Editing an antibody Fv against a mannose-1-phosphate guanyltransferase C-terminal domain-containing protein

The target is a metazoan mannose-1-phosphate guanyltransferase C-terminal domain-containing protein, possibly just one domain of it.

Target sequence: MSLLAQELSLKMRSTILKDAVIKSNSWLESCIVGWRCCVGKWVRMEGTTVLGEDVIVKDEMYINGGQVLPHKSIATSVPEPQIIM

Starting Fv, numbered sequentially along each chain: VH: EVQLQESGPSLVKPSQTLSLTCSVTGDSIRFVFWSWIRKFPGNKLEYMGYIPDPSYPGYHPSLKSRISITRDTSKNQHYLQLSSVTTEDTATYYCANRMLTYWGEGTLVTVSA VL: DIVLTQSPATLSVTPGDSVSLSCRASQSVSDDLHWYQQKSHESPRLLIKYASELMSGIPSRFSGSGSGTDFTLSINSVETEDFGMYFCQQDYDELATFGGGTKLEIK

The predicted pose of the binder on its target:
Amino acid sequence: MSLLAQELSLKMRSTILKDAVIKSNSWLESCIVGWRCCVGKWVRMEGTTVLGEDVIVKDEMYINGGQVLPHKSIATSVPEPQIIM
Amino acid sequence: EVQLQESGPSLVKPSQTLSLTCSVTGDSIRFVFWSWIRKFPGNKLEYMGYIPDPSYPGYHPSLKSRISITRDTSKNQHYLQLSSVTTEDTATYYCANRMLTYWGEGTLVTVSA
Amino acid sequence: DIVLTQSPATLSVTPGDSVSLSCRASQSVSDDLHWYQQKSHESPRLLIKYASELMSGIPSRFSGSGSGTDFTLSINSVETEDFGMYFCQQDYDELATFGGGTKLEIK
Repeated sequence: MSLLAQELSLKMRSTILKDAVIKSNSWLESCIVGWRCCVGKWVRMEGTTVLGEDVIVKDEMYINGGQVLPHKSIATSVPEPQIIM
Repeated sequence: EVQLQESGPSLVKPSQTLSLTCSVTGDSIRFVFWSWIRKFPGNKLEYMGYIPDPSYPGYHPSLKSRISITRDTSKNQHYLQLSSVTTEDTATYYCANRMLTYWGEGTLVTVSA
Repeated sequence: DIVLTQSPATLSVTPGDSVSLSCRASQSVSDDLHWYQQKSHESPRLLIKYASELMSGIPSRFSGSGSGTDFTLSINSVETEDFGMYFCQQDYDELATFGGGTKLEIK
């Protein structure tokens, strides 16, 4: 059962923009997921993380307060707030 | 590179609690979902469960009443406790990340009177 | 629960042979099927993720194919270092399961 369908994150002030895909077992809290992003499996995002359009977040990443510019691929967790350019 | 190492006793008596520690080092290990897996004699692998921080752990249904997986983020360690063990719990225990990309060396735990 | 059935249980070959190992799932796991090698006294090593994506550092003689319920791991020209156990593993639902393994041994 997907945690997104049951517990999340949309009730926790998360916005998922058009054509974005969030794969199974991911948790989002207070996040904005931009147009056509792909968030992998077992991802956790929090801390007012914002993904620009066409961002790829690889499986098992943790993002706390990441401000990710469009077209980036996140393959290393972002444990503290920062801008990913 | 992520490295994992299991530690704990190699011999446990029936009815006792098996307690193991996984120590994690290397890049990208913070805030990764962590798993425990065991391999029985006869080469059968069983996924025991996982823990995300700060979410609830997920456990194999057959172990749910006996298993506890916990974490100490400040030490980059996570722990397995399996209570009321029997000889059927004799196995090599591995820790890993959730997607099972990185595995520890494994530790053999024998349950014997 | 999703059951993974691997066949054959044992495969005896001579170095240089090409082989195929089968993994069949009791229900579709899409491409969420992964292959591991485990040699004696070693930890499992991920060879292929998502049915066909070869992991960095794994020799190109290994390849994977399939989707849904039927998956194959192929080894082109087996080398002596390839003997050992091979497991498939699904991660389609919340709890992973493993196949029973195929033992690749020298003839």

Every structure and change in binding here is predicted, not measured.

1. The first step applies heavy-chain Y50L+D53P to the starting design, our initial reference. In CDR-H2, Y50 rests against target W42, and D53 has a backbone-mediated hydrogen bond with target R44. Predicted recognition of the target is far poorer than in the reference. The variant cannot be placed reliably, so its contacts are unknown. Leucine may cover the tryptophan less well, or proline may distort the loop.

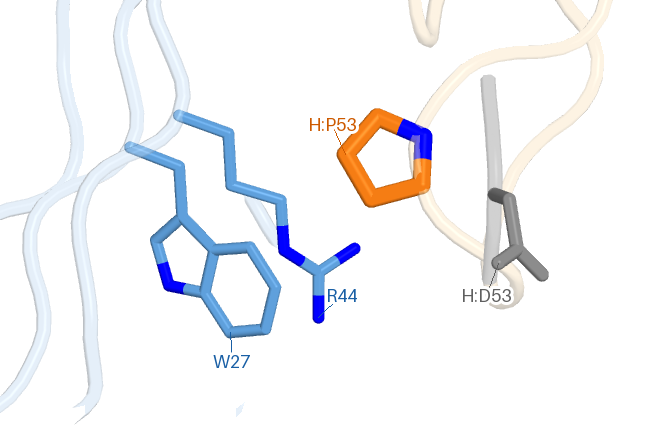
Heavy-chain D53P near target W27 and R44, with the old side chain gray, the new one orange and target residues blue. Throughout, dashed lines are the polar contacts of just the one model drawn; the description keeps to bonds found in a majority of the models.

2. Next comes heavy-chain L100V + light-chain D91Y. L100 has no lasting contact, while D91, in CDR-L3, holds target K41 through a salt bridge and a backbone-mediated hydrogen bond. With these edits in place, modelled engagement is much worse than for the reference. No dependable pose emerges. Neutral, bulky tyrosine cannot form the salt bridge, a plausible cause, though L100V may contribute.

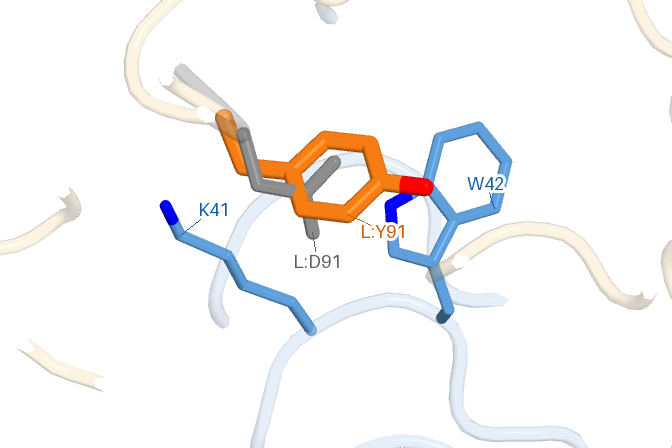
Light-chain D91Y with target K41 and W42.

3. Heavy-chain F31W + light-chain D91E changes a CDR-H1 residue without regular contacts and the same aspartate partner of target K41. Adding these edits should make predicted binding little different. W31 grazes target E60 and S77, and E91 hydrogen-bonds to target W42 in place of the links to K41. That salt bridge thus seems dispensable here, perhaps because a new bond compensates, so bulk may also have mattered in step 2.

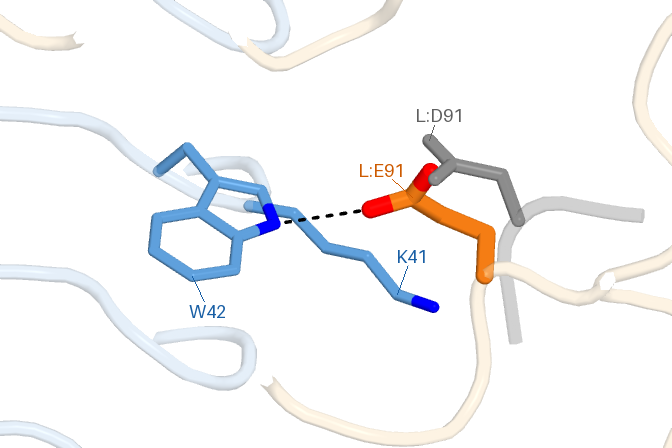
Light-chain D91E with target K41 and W42.

4. Heavy-chain R30Y+D53Y+R98W brings in aromatic rings. R30 brushes target S77, D53 bonds to target R44, and R98, in CDR-H3, lies against target W42 and E60, with a backbone-mediated hydrogen bond to the latter. This variant is predicted to bind far less tightly than the reference. Its placement is uncertain. Rigid tryptophan may not fit where flexible arginine did, but the other edits are also suspects.

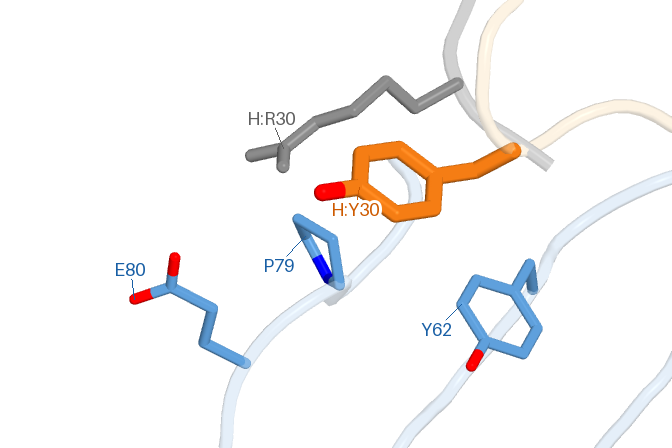
Heavy-chain R30Y with target Y62, P79 and E80.

5. Heavy-chain R30D+Y50K+Y56N alters the light touch of R30 on target S77, the ring of Y50 against target W42, and Y56, which makes no consistent contact. The variant is expected to show much weaker binding than the reference. The model settles on no trustworthy complex. As in step 1, the ring at heavy-chain 50 is gone, suggesting that W42 needs it, although the charge reversal at 30 could also hurt.

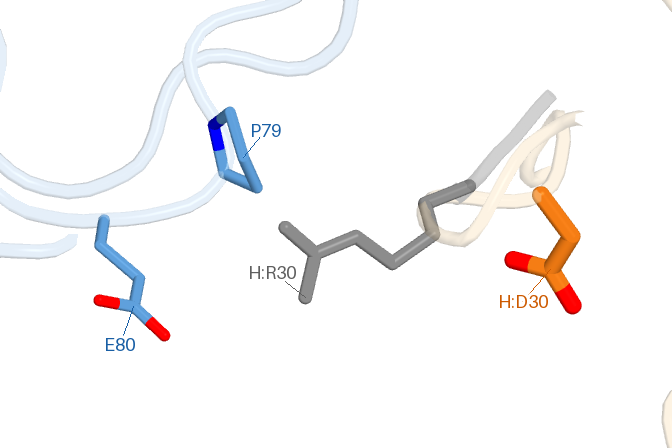
Heavy-chain R30D with target P79 and E80.

6. In heavy-chain F33E + light-chain Y92F, the outgoing F33 of CDR-H1 presses against target W42, while Y92 only skims target K41. Introducing the pair sharply lowers predicted affinity. There is no reliable geometry to inspect. Y92F merely removes a hydroxyl, so the likelier cause is exchanging a hydrophobic neighbor of W42 for a carboxylate that is costly to bury.

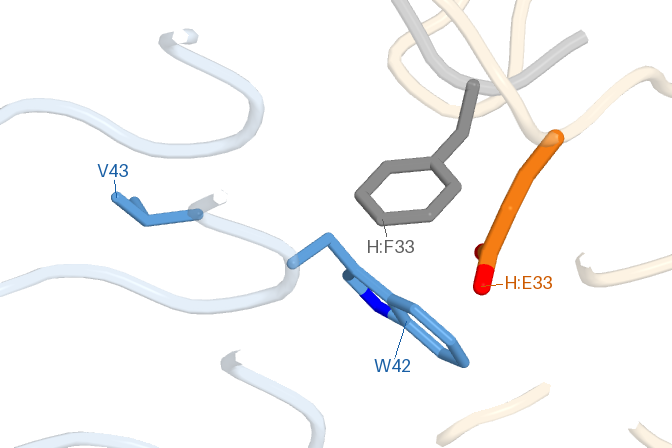
Heavy-chain F33E with target W42 and V43.

7. Heavy-chain Y50R+N97T+L100T replaces Y50 beside target W42, N97, which touches and hydrogen-bonds to target E60, and the noncontacting L100. In this variant, computed recognition is poorer than in the reference. Its binding mode is unresolved. Besides losing the ring at 50, it has a shorter side chain at 97 that may not reach E60.

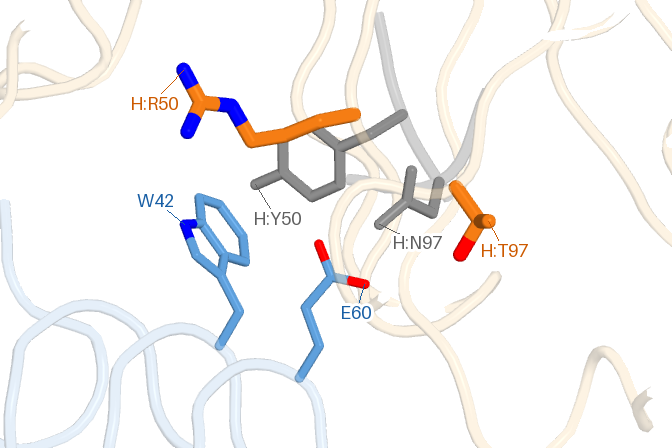
Heavy-chain Y50R+N97T with target W42 and E60, the variant laid onto the earlier design's pose.

8. Now consider heavy-chain S28K+S55R + light-chain E94D. S28 has no persistent contact, S55 sits against target W27, and E94 grazes target W42. With these edits in place, the target is predicted to be engaged about as well as by the reference. The Fv repositions: K28 brushes target T76, D94 brushes target N25, and R55 approaches the like-charged target R44. Heavy-chain I29 gains backbone hydrogen bonding with target S77, but heavy-chain D53 loses its bond to R44, heavy-chain N97 its packing against E60, and light-chain D91 its salt bridge. Gains and losses apparently cancel.

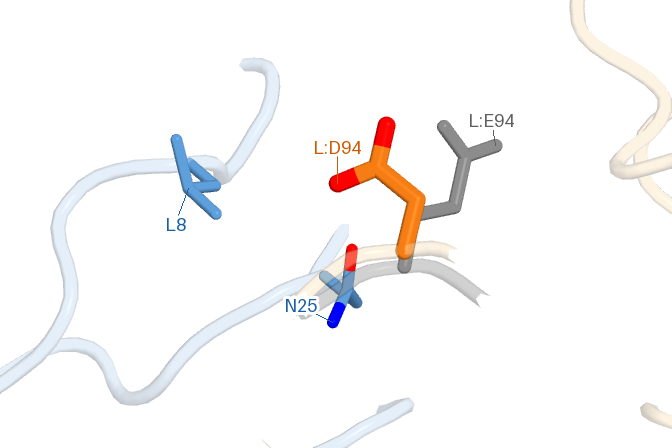
Light-chain E94D with target L8 and N25, the old binder laid onto the new pose.

9. Heavy-chain V32M+F33Y edits neighbors in CDR-H1: V32 has no regular contact, and F33 leans on target W42. Adding the pair is predicted to make binding tighter, and this variant becomes the reference. Y33 keeps a ring against W42, while the longer M32 just reaches target E60. The Fv moves, bringing heavy-chain M99 against target K41 and breaking the bond from heavy-chain D53 to target R44. A better overall fit is plausible, but neither edit can claim it alone.

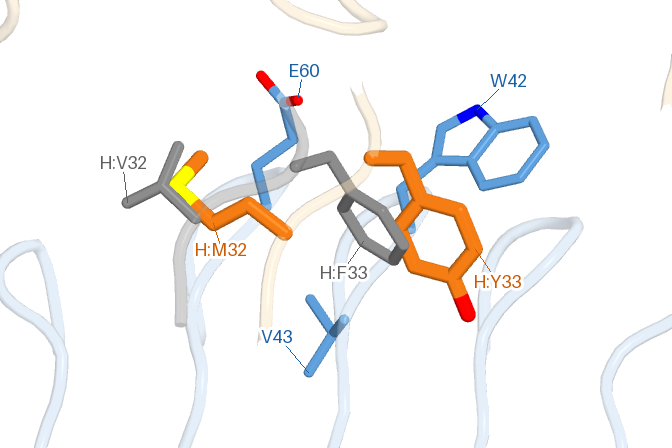
Heavy-chain F33Y+V32M with target W42, V43 and E60.

10. Heavy-chain F31G+N97H changes F31, which now lies against target Y62, and N97, the hydrogen-bond partner of target E60. The variant is expected to bind far less tightly than the new reference. No credible pose is found. Glycine removes the ring and may loosen the loop, while histidine may not reproduce the bonding geometry of asparagine.

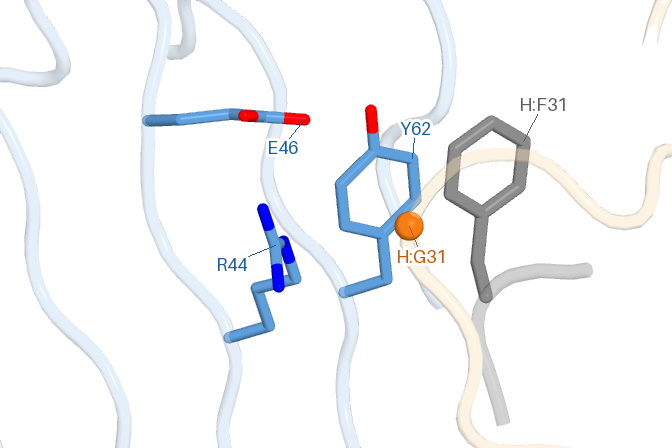
Heavy-chain F31G with target R44, E46 and Y62.

11. In heavy-chain P52L + light-chain Y92V, the original P52 makes no sustained contact, and Y92 skims target Q6, E7 and K41. The variant is predicted to show stronger binding than the reference, and both edits are carried forward. In an adjusted pose, L52 rests against target R44, V92 retains only a slight touch on K41, and heavy-chain M99 leaves target W42. Leucine may suit the hydrocarbon stretch of the arginine side chain, though the smaller residue at 92 could also help.

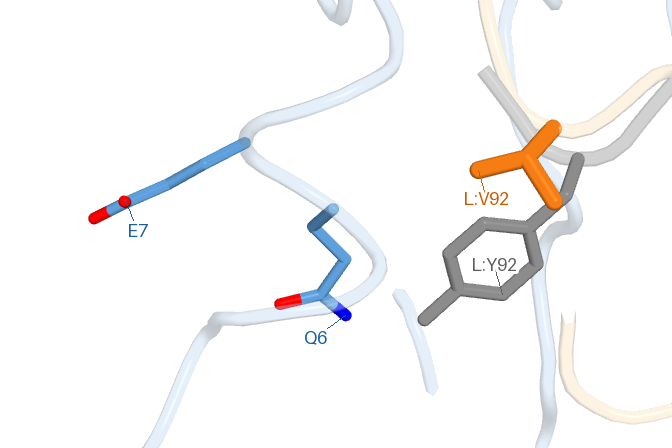
Light-chain Y92V with target Q6 and E7.

12. Heavy-chain F31Y + light-chain Q27L adds a hydroxyl to the ring against target Y62 and changes a CDR-L1 residue without contacts. Introducing these edits keeps predicted affinity about level, so the reference stays. Y31 still meets Y62, and L27 finds no partner. The hydroxyl seems tolerated, with no evident benefit.

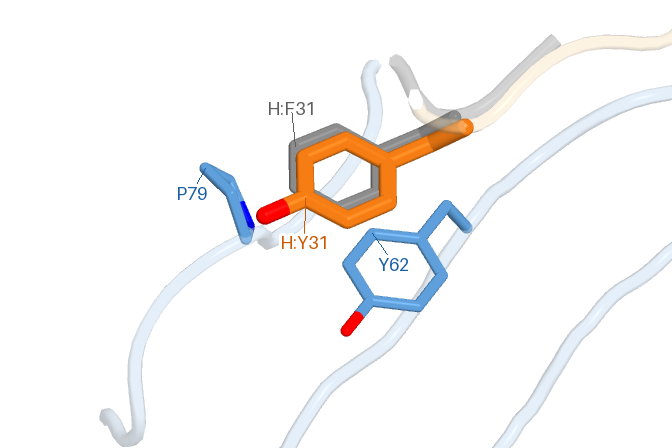
Heavy-chain F31Y with target Y62 and P79.

13. Heavy-chain F31W+L52V+R98Y alters F31 against target Y62, L52 against target R44, and R98, which flanks target W42 and bonds to E60. Modelled recognition is far poorer than in the reference. The complex is too uncertain to read. W31 was tolerated in step 3, albeit in an earlier design, so suspicion falls more on the shortened residue 52 or, echoing step 4, a ring at 98.

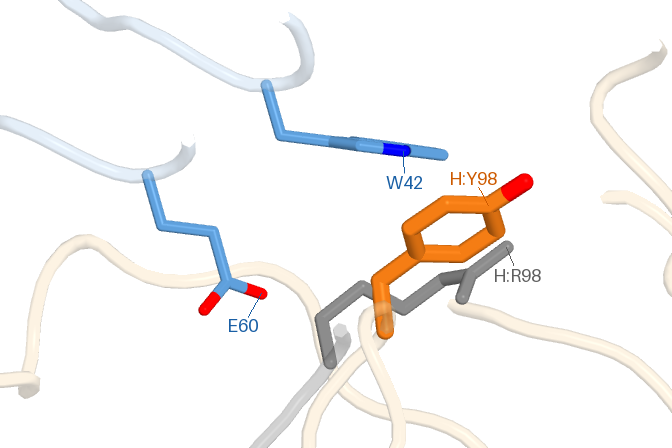
Heavy-chain R98Y with target W42 and E60.

14. Heavy-chain F31Y+Y56R+P57K revisits the ring against target Y62 and changes two CDR-H2 residues lacking stable contacts. With these edits in place, the target is predicted to be engaged better, making this the reference. Y31 now meets both Y62 and target P79, R56 lies against target W27 despite the nearby positive R44, and K57 has no partner. Heavy-chain M32 settles against target E60, and light-chain D32 against target K41. Since F31Y brought no gain in step 12, the CDR-H2 edits probably contribute, perhaps through a cation–π interaction with W27 or a loop freed of proline.

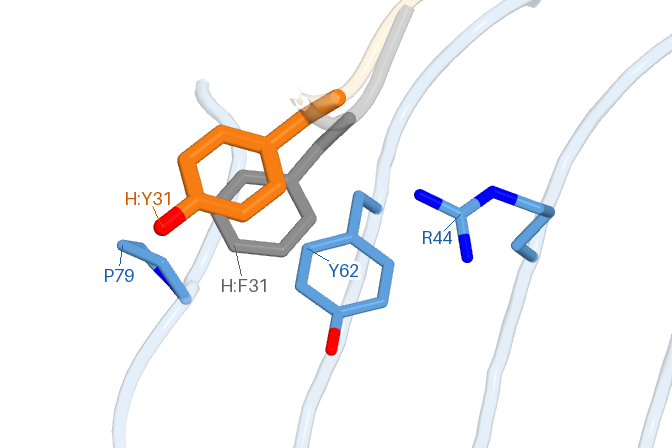
Heavy-chain F31Y with target R44, Y62 and P79.

15. Light-chain Q27L+S30G changes two CDR-L1 residues, neither in regular contact with the target. Adding these edits should make computed binding essentially no different, and they are not kept. The replacements make no lasting contacts either, which probably explains the indifference.

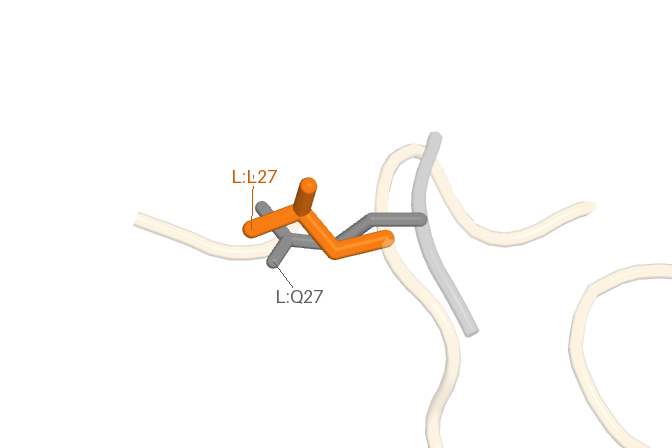
Light-chain Q27L, with no target residue close enough to draw.

16. Heavy-chain Y50R+R98Y swaps the residue types of two neighbors of target W42, with R98 also bonded to target E60. This variant is predicted to bind far less tightly than the reference. No convincing pose results. Both edits appeared in earlier setbacks, suggesting that ring and arginine are not interchangeable around W42.

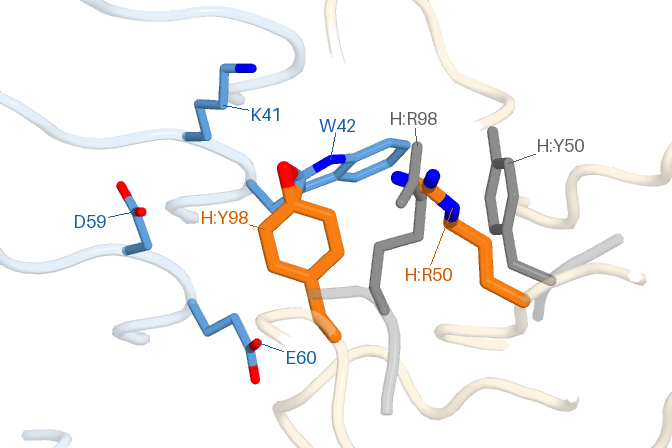
Heavy-chain R98Y+Y50R with target K41, W42, D59 and E60.

The best design comes from step 14 and carries heavy-chain F31Y+V32M+F33Y+P52L+Y56R+P57K and light-chain Y92V. It is predicted to bind far better than the starting Fv, with moderate confidence in its interface.

Final Fv: VH: EVQLQESGPSLVKPSQTLSLTCSVTGDSIRYMYWSWIRKFPGNKLEYMGYILDPSRKGYHPSLKSRISITRDTSKNQHYLQLSSVTTEDTATYYCANRMLTYWGEGTLVTVSA VL: DIVLTQSPATLSVTPGDSVSLSCRASQSVSDDLHWYQQKSHESPRLLIKYASELMSGIPSRFSGSGSGTDFTLSINSVETEDFGMYFCQQDVDELATFGGGTKLEIK

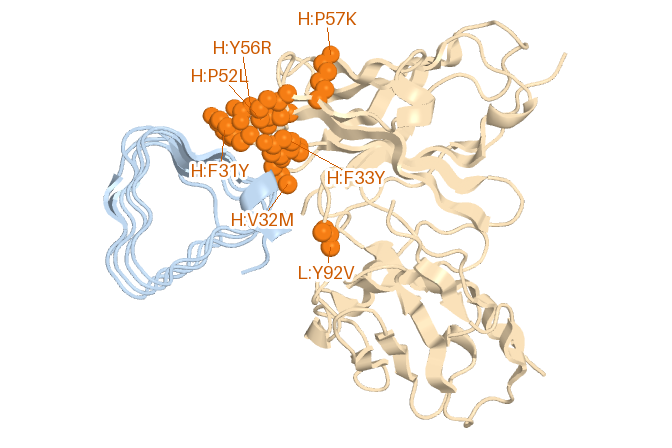
The whole final complex, with the target pale blue, the binder pale orange and side chains that differ from the start as orange spheres.

The predictions favor a binder that grips the target loops bearing K41, W42, D59 and E60. Target W42 is best served by aromatic rings at heavy-chain 33 and 50 and arginine at heavy-chain 98. Target E60 takes hydrogen bonds from heavy-chain N97 and, through backbone, R98 and M99, with M32 alongside. Target K41 pairs with the acidic light-chain D32 and D91, while light-chain Y50 touches it and hydrogen-bonds to D59.

Around that center, the models favor a ring at heavy-chain 31 for target Y62 and P79, leucine at heavy-chain 52 for target R44, and arginine at heavy-chain 56 for target W27. They argue against losing the rings at heavy-chain 31, 33 or 50, replacing heavy-chain N97, or putting rings at heavy-chain 98 or light-chain 91. Every step combines edits, so these preferences for individual positions remain inferences.